# Side-chain requirements of a minibinder against a Vibrio DUF1488 protein

The surface covered by the binder lay where a strand of the target, a DUF1488 family protein from Vibrio, ran beside a helix and continued into a loop. It presented a patch of aromatic side chains bordered by charged and polar ones.

The target had the sequence: MEVDAWDFSESEFWYKQNLDALMFDAEYDGDRYTFAIPVGVINDHFGTDDSKEDAFDNYQENIGDFQDMAARFASDVESDDETPHYFIGSDDFSDYF

The starting design, a minibinder of 89 residues, had the sequence: LPPGAQGELRQLEADFVRELARVLREAEPEFARRLAEVREAGRRAGPSGEAREAEAEAIQDIENDRDSLVFMEERRFVVRVRALYARNQ

Predicted starting complex, target first:
Amino acid sequence: MEVDAWDFSESEFWYKQNLDALMFDAEYDGDRYTFAIPVGVINDHFGTDDSKEDAFDNYQENIGDFQDMAARFASDVESDDETPHYFIGSDDFSDYF
Amino acid sequence: LPPGAQGELRQLEADFVRELARVLREAEPEFARRLAEVREAGRRAGPSGEAREAEAEAIQDIENDRDSLVFMEERRFVVRVRALYARNQ
């Protein structure tokens, strides 16, 4: 996938309790894709308490950096067939953020 | 908060209650449809311990999705309250 072809202009974000993850989406070539990042991964990077509220604060305050990471990650990693199409764990977050 | 901003806070609280009720009400048909599908799949799978456990997990997934809707509405409220306090500093 081409990094510059990702469209985040209509991106939404939400919590998925089953994954304990912050979810967000974007469009590539007319298709919508979902990304999942465990809240603990986000909070560990930013050095904040392990809470959903802190993870969402960190995301919303740095949304462009998360979107840039998502596009670069998706250029290297094949999507899954089902949501979440991309799962960004601790090592991936460290590598791409 | 000044008295006018206190009125705004009460309005945000009222909006939160109303919007949460609306979001849950609007999601209810889809939750009901999913629950019916899970129950039907459970009937086809039969009474085994594995089948019962799978059904329970699928029901819990639906309940977890409902809880996620509540969390997002609560967060929207928190963000609006923070903004109210910030503009009255």

All structures and changes in binding described here were predicted by computation, and none was measured.

On the target, the strand contributed Phe13, Trp14, Tyr15 and Lys16, the loop Gln17 and Asn18, and the helix Lys52, Glu53, Phe56, Asp57 and Gln60. The binder laid its second helix across this surface. Its Asp61, Asn64, Asp65 and Ser68 faced the loop and the end of the strand, its Phe71 and Met72 covered the aromatic patch, and its Arg75 and Arg82 reached the acidic side of the target helix. Each variant was made from the best design so far and compared with it.

## The polar edge and its neighbours

The first variant changed binder serine 68 to aspartate and valine 78 to methionine. It was predicted to bind far more strongly than the starting design. Ser68 had rested on target Tyr15 and formed hydrogen bonds with the backbone of Tyr15 and Gln17. Asp68 gave up the bond to Tyr15, but lay against both residues and bonded to the side chain of Gln17 as well as its backbone. Nearby, binder Asn64 now bonded to Gln17 through its own backbone instead of its side chain. Val78 had made no steady contact, whereas the longer Met78 reached target Glu53. Either change could have accounted for the gain, and both were carried forward.

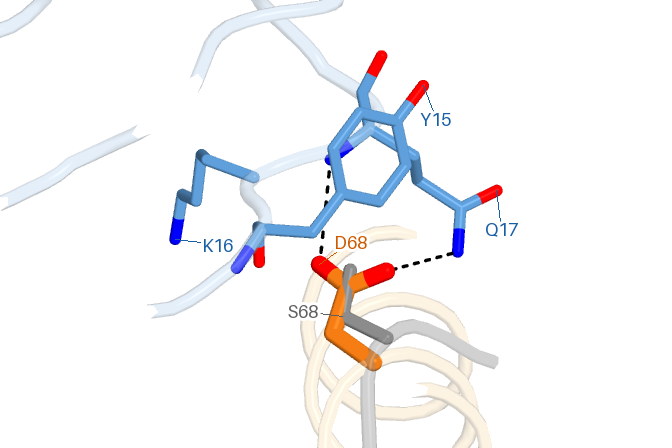
Serine 68 to aspartate, with the old side chain in gray, the new one in orange, and target Tyr15, Lys16 and Gln17 in blue. Here and below, any dashes link polar atoms that lie close in one sampled model; the text follows the consensus of the predictions, so the two can differ.

The binder was next altered by changing aspartate 65 to glycine and methionine 78 to aspartate. Its predicted grip on the target was greatly loosened. Asp65 had formed a salt bridge with target Lys16, and Met78 had lain against Glu53, but the variant could not be placed reliably on the target. Glycine cannot form that bridge and tends to destabilize helices, while an aspartate at 78 would bring negative charge close to Glu53. Either effect might have been responsible.

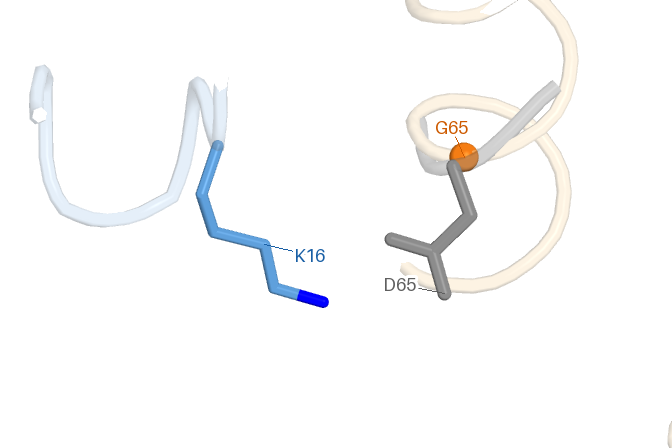
Aspartate 65 to glycine beside target Lys16, with the variant laid onto the earlier design's pose.

The variant changing methionine 72 to tyrosine and methionine 78 to asparagine looked, in the prediction, like a much worse binder than the best design so far. Met72 had fitted among target Phe13, Trp14 and Phe56, and no dependable bound arrangement emerged for the variant. A rigid tyrosine may have fitted that space poorly, and the short, polar asparagine may have failed to replace Met78 against Glu53, but the two effects could not be separated.

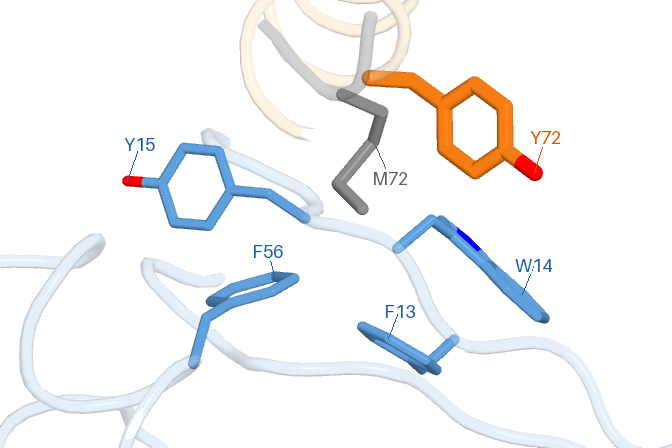
Methionine 72 to tyrosine, with target Phe13, Trp14, Tyr15 and Phe56.

Changing aspartate 68 to glutamine, on its own, appeared to compromise predicted binding severely. Asp68 had sat against target Tyr15 and hydrogen-bonded to Gln17, whereas the glutamine variant had no well-defined position on the target. Glutamine can also form hydrogen bonds, but it is longer and uncharged. Since serine had been accommodated here too, the result suggested that this site, close to the target backbone, suited a short side chain.

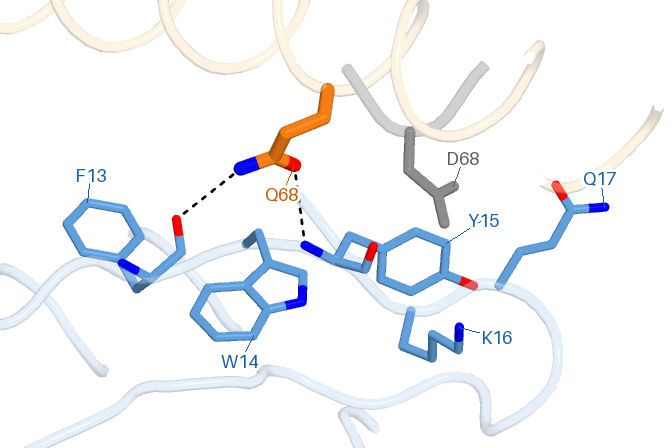
Aspartate 68 to glutamine, with the target segment from Phe13 to Gln17.

Against the target, the variant changing aspartate 65 to glutamine was computed to perform far worse than the best design so far. Its placement was too uncertain for new contacts to be read, but a neutral amide could not have reproduced the salt bridge with target Lys16. Because glutamine sits comfortably in helices, the loss of negative charge was the simplest explanation common to this variant and the earlier one containing glycine.

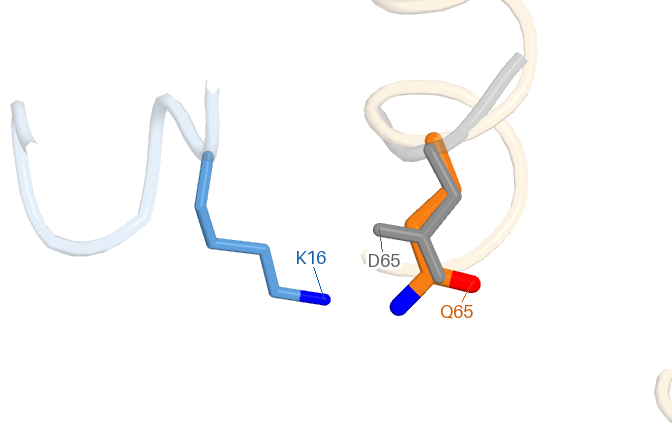
Aspartate 65 to glutamine beside target Lys16, superimposed on the earlier design's pose.

## The face of the target helix

A variant changing binder arginine 75 to glutamine was then evaluated, and was predicted to bind far more weakly than the best design so far. Arg75 had formed salt bridges with target Glu53 and Asp57, leaned on Phe56 and hydrogen-bonded to Gln60. Gln75 offered only a hydrogen bond to Asp57. The shorter, neutral side chain apparently left most of this helical face unengaged.

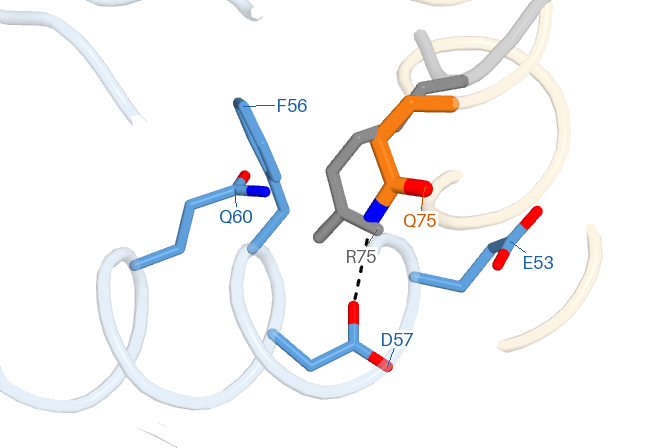
Arginine 75 to glutamine, with target Glu53, Phe56, Asp57 and Gln60.

When methionine 72 was changed to tyrosine and arginine 75 to histidine, the binder's modelled hold on the target became much looser. No trustworthy complex was obtained. Histidine is shorter than arginine and mostly uncharged, so it was unlikely to preserve the salt bridges with target Glu53 and Asp57. Tyrosine at 72 had now appeared in two unfavourable variants, although each time with another change that could have explained the loss.

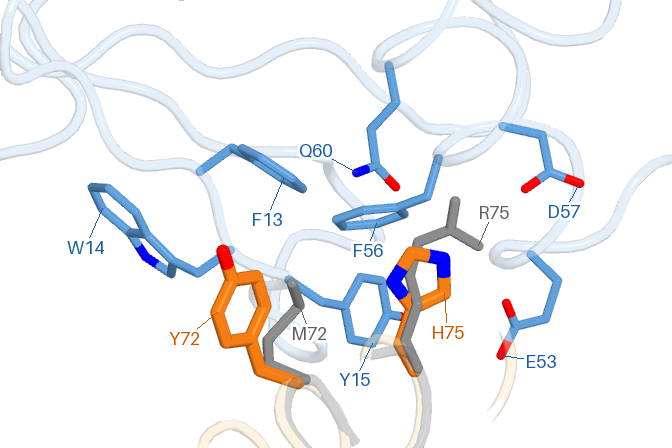
Arginine 75 to histidine and methionine 72 to tyrosine, laid onto the earlier design's pose near target Phe13, Trp14, Tyr15, Glu53, Phe56, Asp57 and Gln60.

With phenylalanine 71 changed to leucine and arginine 75 to glutamate, the design looked like a far poorer binder in the prediction. Phe71 had lain between target Tyr15 on the strand and Lys52, Glu53 and Phe56 on the helix. The variant found no convincing position, so any explanation rested on chemistry alone. Leucine would offer less surface than the phenyl ring, and glutamate would probably be repelled by the acidic residues that had attracted arginine.

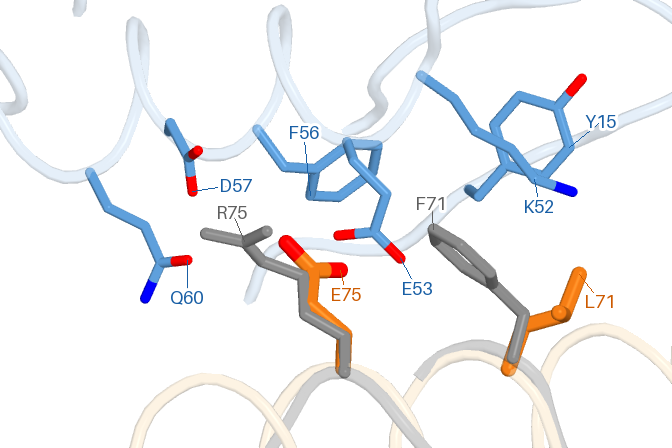
Arginine 75 to glutamate and phenylalanine 71 to leucine, laid onto the earlier design's pose near target Tyr15, Lys52, Glu53, Phe56, Asp57 and Gln60.

Changing aspartate 61 to lysine together with phenylalanine 71 to isoleucine appeared to weaken computed binding greatly. In the best design so far, Asp61 had hydrogen-bonded to target Asn18, but the contacts of the variant could not be established. The reversed charge may have disturbed the edge of the interface, or the branched isoleucine may have filled the space beside Tyr15 and Phe56 less well than a flat ring.

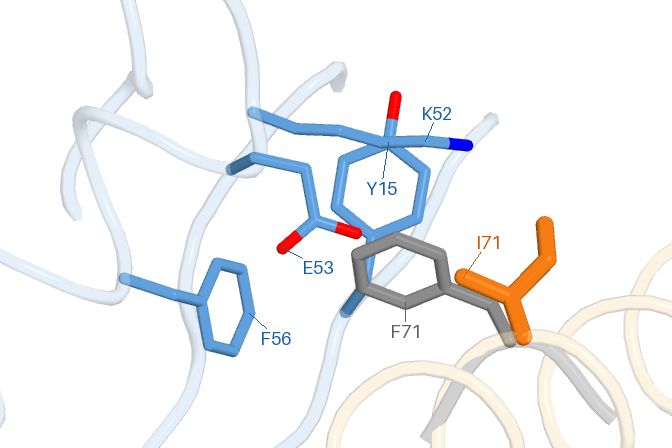
Phenylalanine 71 to isoleucine, superimposed on the earlier design's pose with target Tyr15, Lys52, Glu53 and Phe56.

The variant changing arginine 75 to tyrosine was predicted to perform better against the target than the best design so far. Tyr75 gave up the salt bridges of arginine, yet it packed against target Phe13, Glu53 and Phe56 and hydrogen-bonded to Gln60 and to both the side chain and backbone of Asp57. Binder Met72 also gained contact with target Tyr15. A positive charge was therefore dispensable here, probably because the ring extended the aromatic packing while the hydroxyl still reached polar partners. Tyr75 was carried forward with Asp68 and Met78.

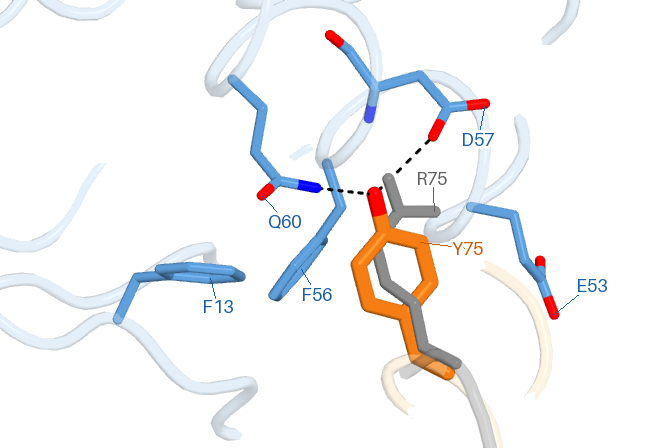
Arginine 75 to tyrosine, with target Phe13, Glu53, Phe56, Asp57 and Gln60.

## The aromatic patch and positions beyond it

The next variant changed aspartate 68 to asparagine and tyrosine 75 to methionine, and its predicted binding was far weaker. Asp68 had by now been touching target Tyr15, Lys16 and Gln17, but the variant yielded no reliable structure for comparison. Asparagine would keep the shape of aspartate while removing the charge beside Lys16, and methionine would lack both the ring and the hydroxyl of tyrosine. How much each contributed remained unknown.

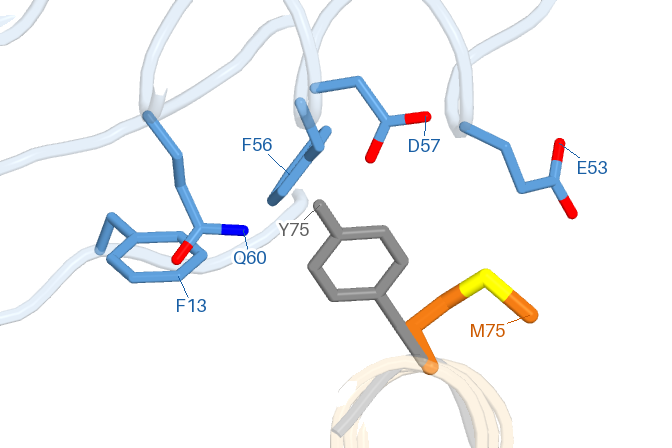
Tyrosine 75 to methionine, laid onto the earlier design's pose with target Phe13, Glu53, Phe56, Asp57 and Gln60.

The binder was then altered by changing phenylalanine 71 to isoleucine and tyrosine 75 to histidine, which greatly loosened its expected grip. Ile71 still touched target Tyr15, Lys52 and Phe56, but no longer Glu53. His75 stayed against Phe13 and Phe56 and hydrogen-bonded to Glu53 and Gln60, but did not engage Asp57. Binder Met72 also lost its contact with Tyr15. The smaller side chains thus seemed to occupy the same sites less completely.

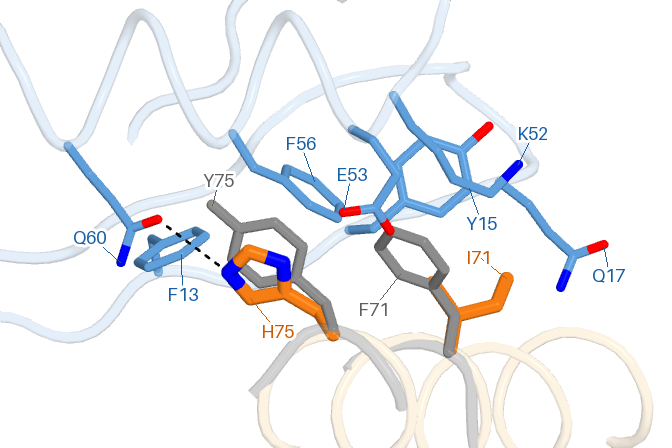
Tyrosine 75 to histidine and phenylalanine 71 to isoleucine, with target Phe13, Tyr15, Gln17, Lys52, Glu53, Phe56 and Gln60.

The variant changing alanine 5 to valine looked, as modelled, like neither a better nor a worse binder. This position lay in the binder's first helix, and neither residue made lasting contact with the target, which probably explained the indifference. The change was not retained.

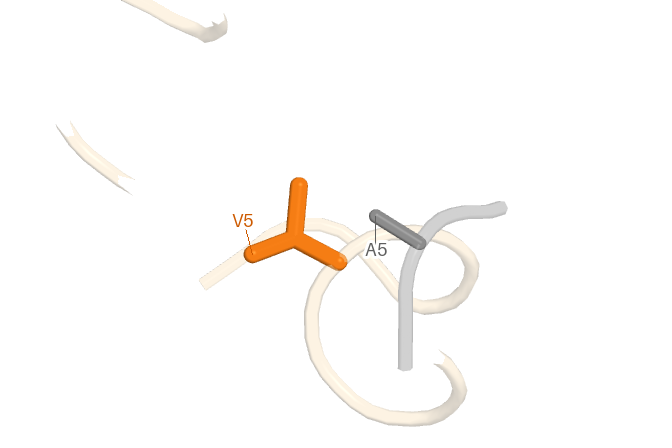
Alanine 5 to valine, with no target residue close enough to be drawn.

Changing phenylalanine 71 to aspartate appeared to impair predicted binding severely. The variant could not be positioned with any certainty. A large nonpolar ring against target Tyr15 and Phe56 had been exchanged for a small carboxylate, which would be costly to bury and would lie near Glu53. Together with the leucine and isoleucine variants, which had each carried a second change, this suggested a need for a broad hydrophobic surface at 71.

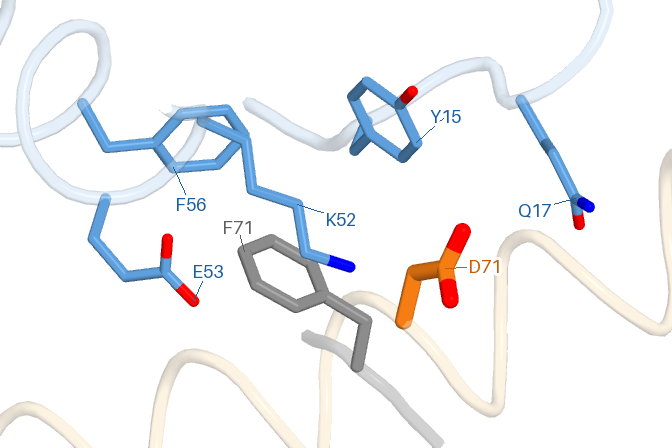
Phenylalanine 71 to aspartate, with target Tyr15, Gln17, Lys52, Glu53 and Phe56.

Against the target, the variant changing methionine 72 to tryptophan performed far worse in the computation than the best design so far. Met72 had nestled among target Phe13, Trp14, Tyr15 and Phe56, whereas tryptophan gave no credible bound structure. Aromatic surroundings did not guarantee room for another ring. The flexible methionine presumably followed a contour that the bulky indole could not.

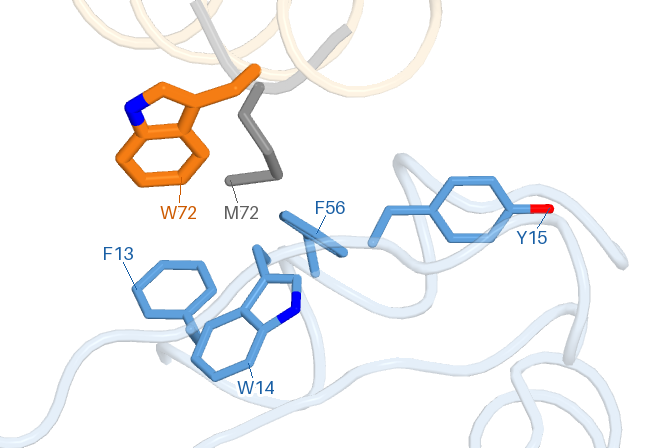
Methionine 72 to tryptophan, with target Phe13, Trp14, Tyr15 and Phe56.

A variant changing methionine 72 to phenylalanine and arginine 82 to lysine was evaluated next, and was expected to bind much more weakly. Phe72 touched target Phe13 and Phe56 but lost Trp14 and Tyr15. Arg82 had formed a salt bridge with Asp57, whereas Lys82, with the same charge but less reach, made no persistent contact. Binder Tyr75 also lost its hydrogen bond to the Asp57 backbone. Contacts were lost at both altered sites, so neither change could be singled out.

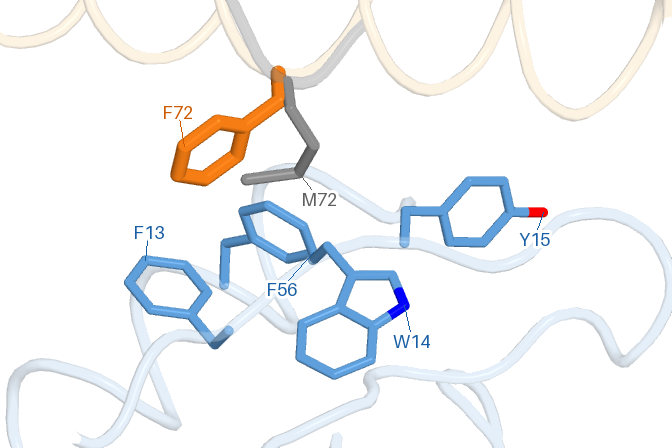
Methionine 72 to phenylalanine, with target Phe13, Trp14, Tyr15 and Phe56.

## Around the target loop

Altering the binder by changing aspartate 68 to isoleucine and tyrosine 75 to glutamine greatly slackened its predicted hold. The resulting complex was too uncertain to interpret. An isoleucine side chain could not have made the hydrogen bonds of Asp68 to target Gln17. Glutamine at 75, however, had already been unfavourable in place of arginine and might have sufficed to cause the loss.

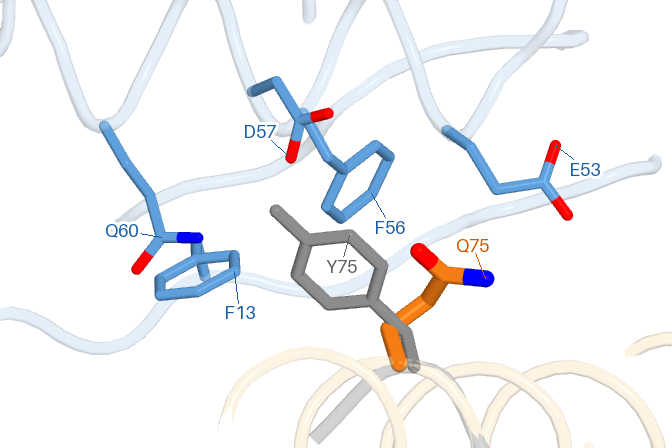
Tyrosine 75 to glutamine, superimposed on the earlier design's pose with target Phe13, Glu53, Phe56, Asp57 and Gln60.

The variant changing asparagine 64 to leucine and aspartate 68 to isoleucine looked like a far worse binder when modelled. Asn64 had rested on target Gln17, bonding to it through its own backbone and to Asn18 through its side chain, while Asp68 had also bonded to Gln17. No secure placement was found for the variant. Two hydrocarbon side chains would probably have covered polar groups of the loop without supplying partners for them.

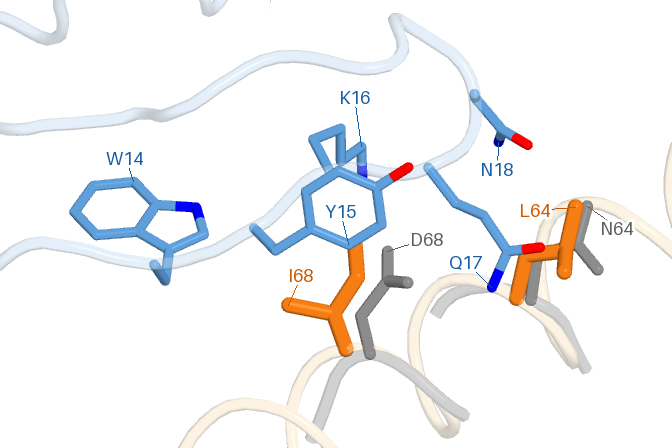
Aspartate 68 to isoleucine and asparagine 64 to leucine, laid onto the earlier design's pose beside the target segment from Trp14 to Asn18.

Changing binder alanine 14 to glutamate and asparagine 64 to aspartate appeared to be neutral for predicted binding. Position 14, in the binder's first helix, had no stable contact with the target before or after. Asp64 kept the packing and backbone hydrogen bond with target Gln17 but lost the bond to Asn18. That bond therefore seemed to matter little, unless the added charges compensated for it. Neither change was retained.

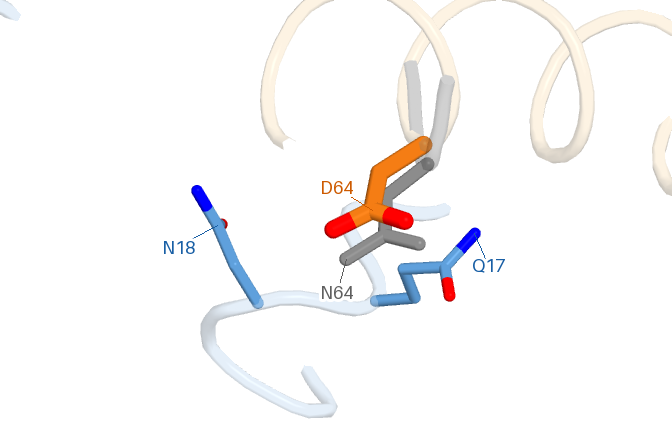
Asparagine 64 to aspartate, with target Gln17 and Asn18.

## The interface as a whole

The best design overall combined serine 68 to aspartate, arginine 75 to tyrosine and valine 78 to methionine. It was predicted to bind far better than the starting design, and its interface was modelled with confidence. That model also showed a hydrogen bond from binder Arg76 to the backbone of target Phe13.

Its sequence was: LPPGAQGELRQLEADFVRELARVLREAEPEFARRLAEVREAGRRAGPSGEAREAEAEAIQDIENDRDDLVFMEEYRFMVRVRALYARNQ

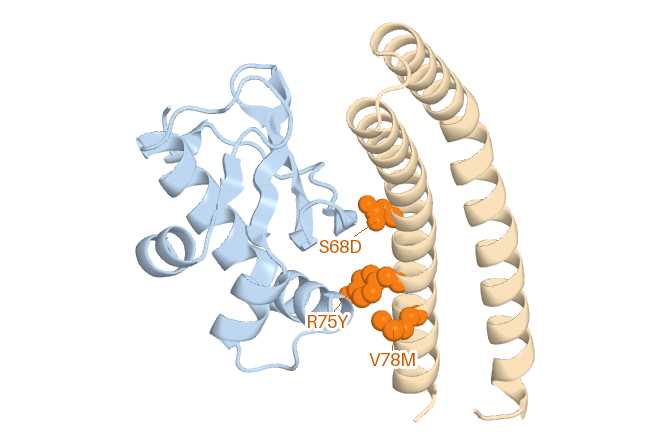
The whole final complex, with the target in pale blue, the binder in pale orange and the side chains that differ from the start as orange spheres.

The predictions favoured a binder helix with a closely fitted hydrophobic centre. This meant phenylalanine at 71 to span the target's strand and helix, flexible methionine at 72 within the aromatic patch, and tyrosine at 75 to combine ring packing with hydrogen bonds to target Asp57 and Gln60. Toward the loop they favoured short acidic side chains, with Asp65 facing target Lys16 and Asp68 bonding to Gln17, while position 64 appeared to accept either asparagine or aspartate. At the other end, the best design placed Met78 against target Glu53 and Arg82 against Asp57, although neither position was varied alone.

The predictions disfavoured removing the charge at 65, a longer neutral amide at 68, a carboxylate at 71, tryptophan at 72 and glutamine at 75. Less directly, the paired changes argued against other rings at 72, smaller aliphatic residues at 71 and hydrocarbon side chains facing the loop. The changes tried in the binder's first helix, away from the target, brought no predicted benefit.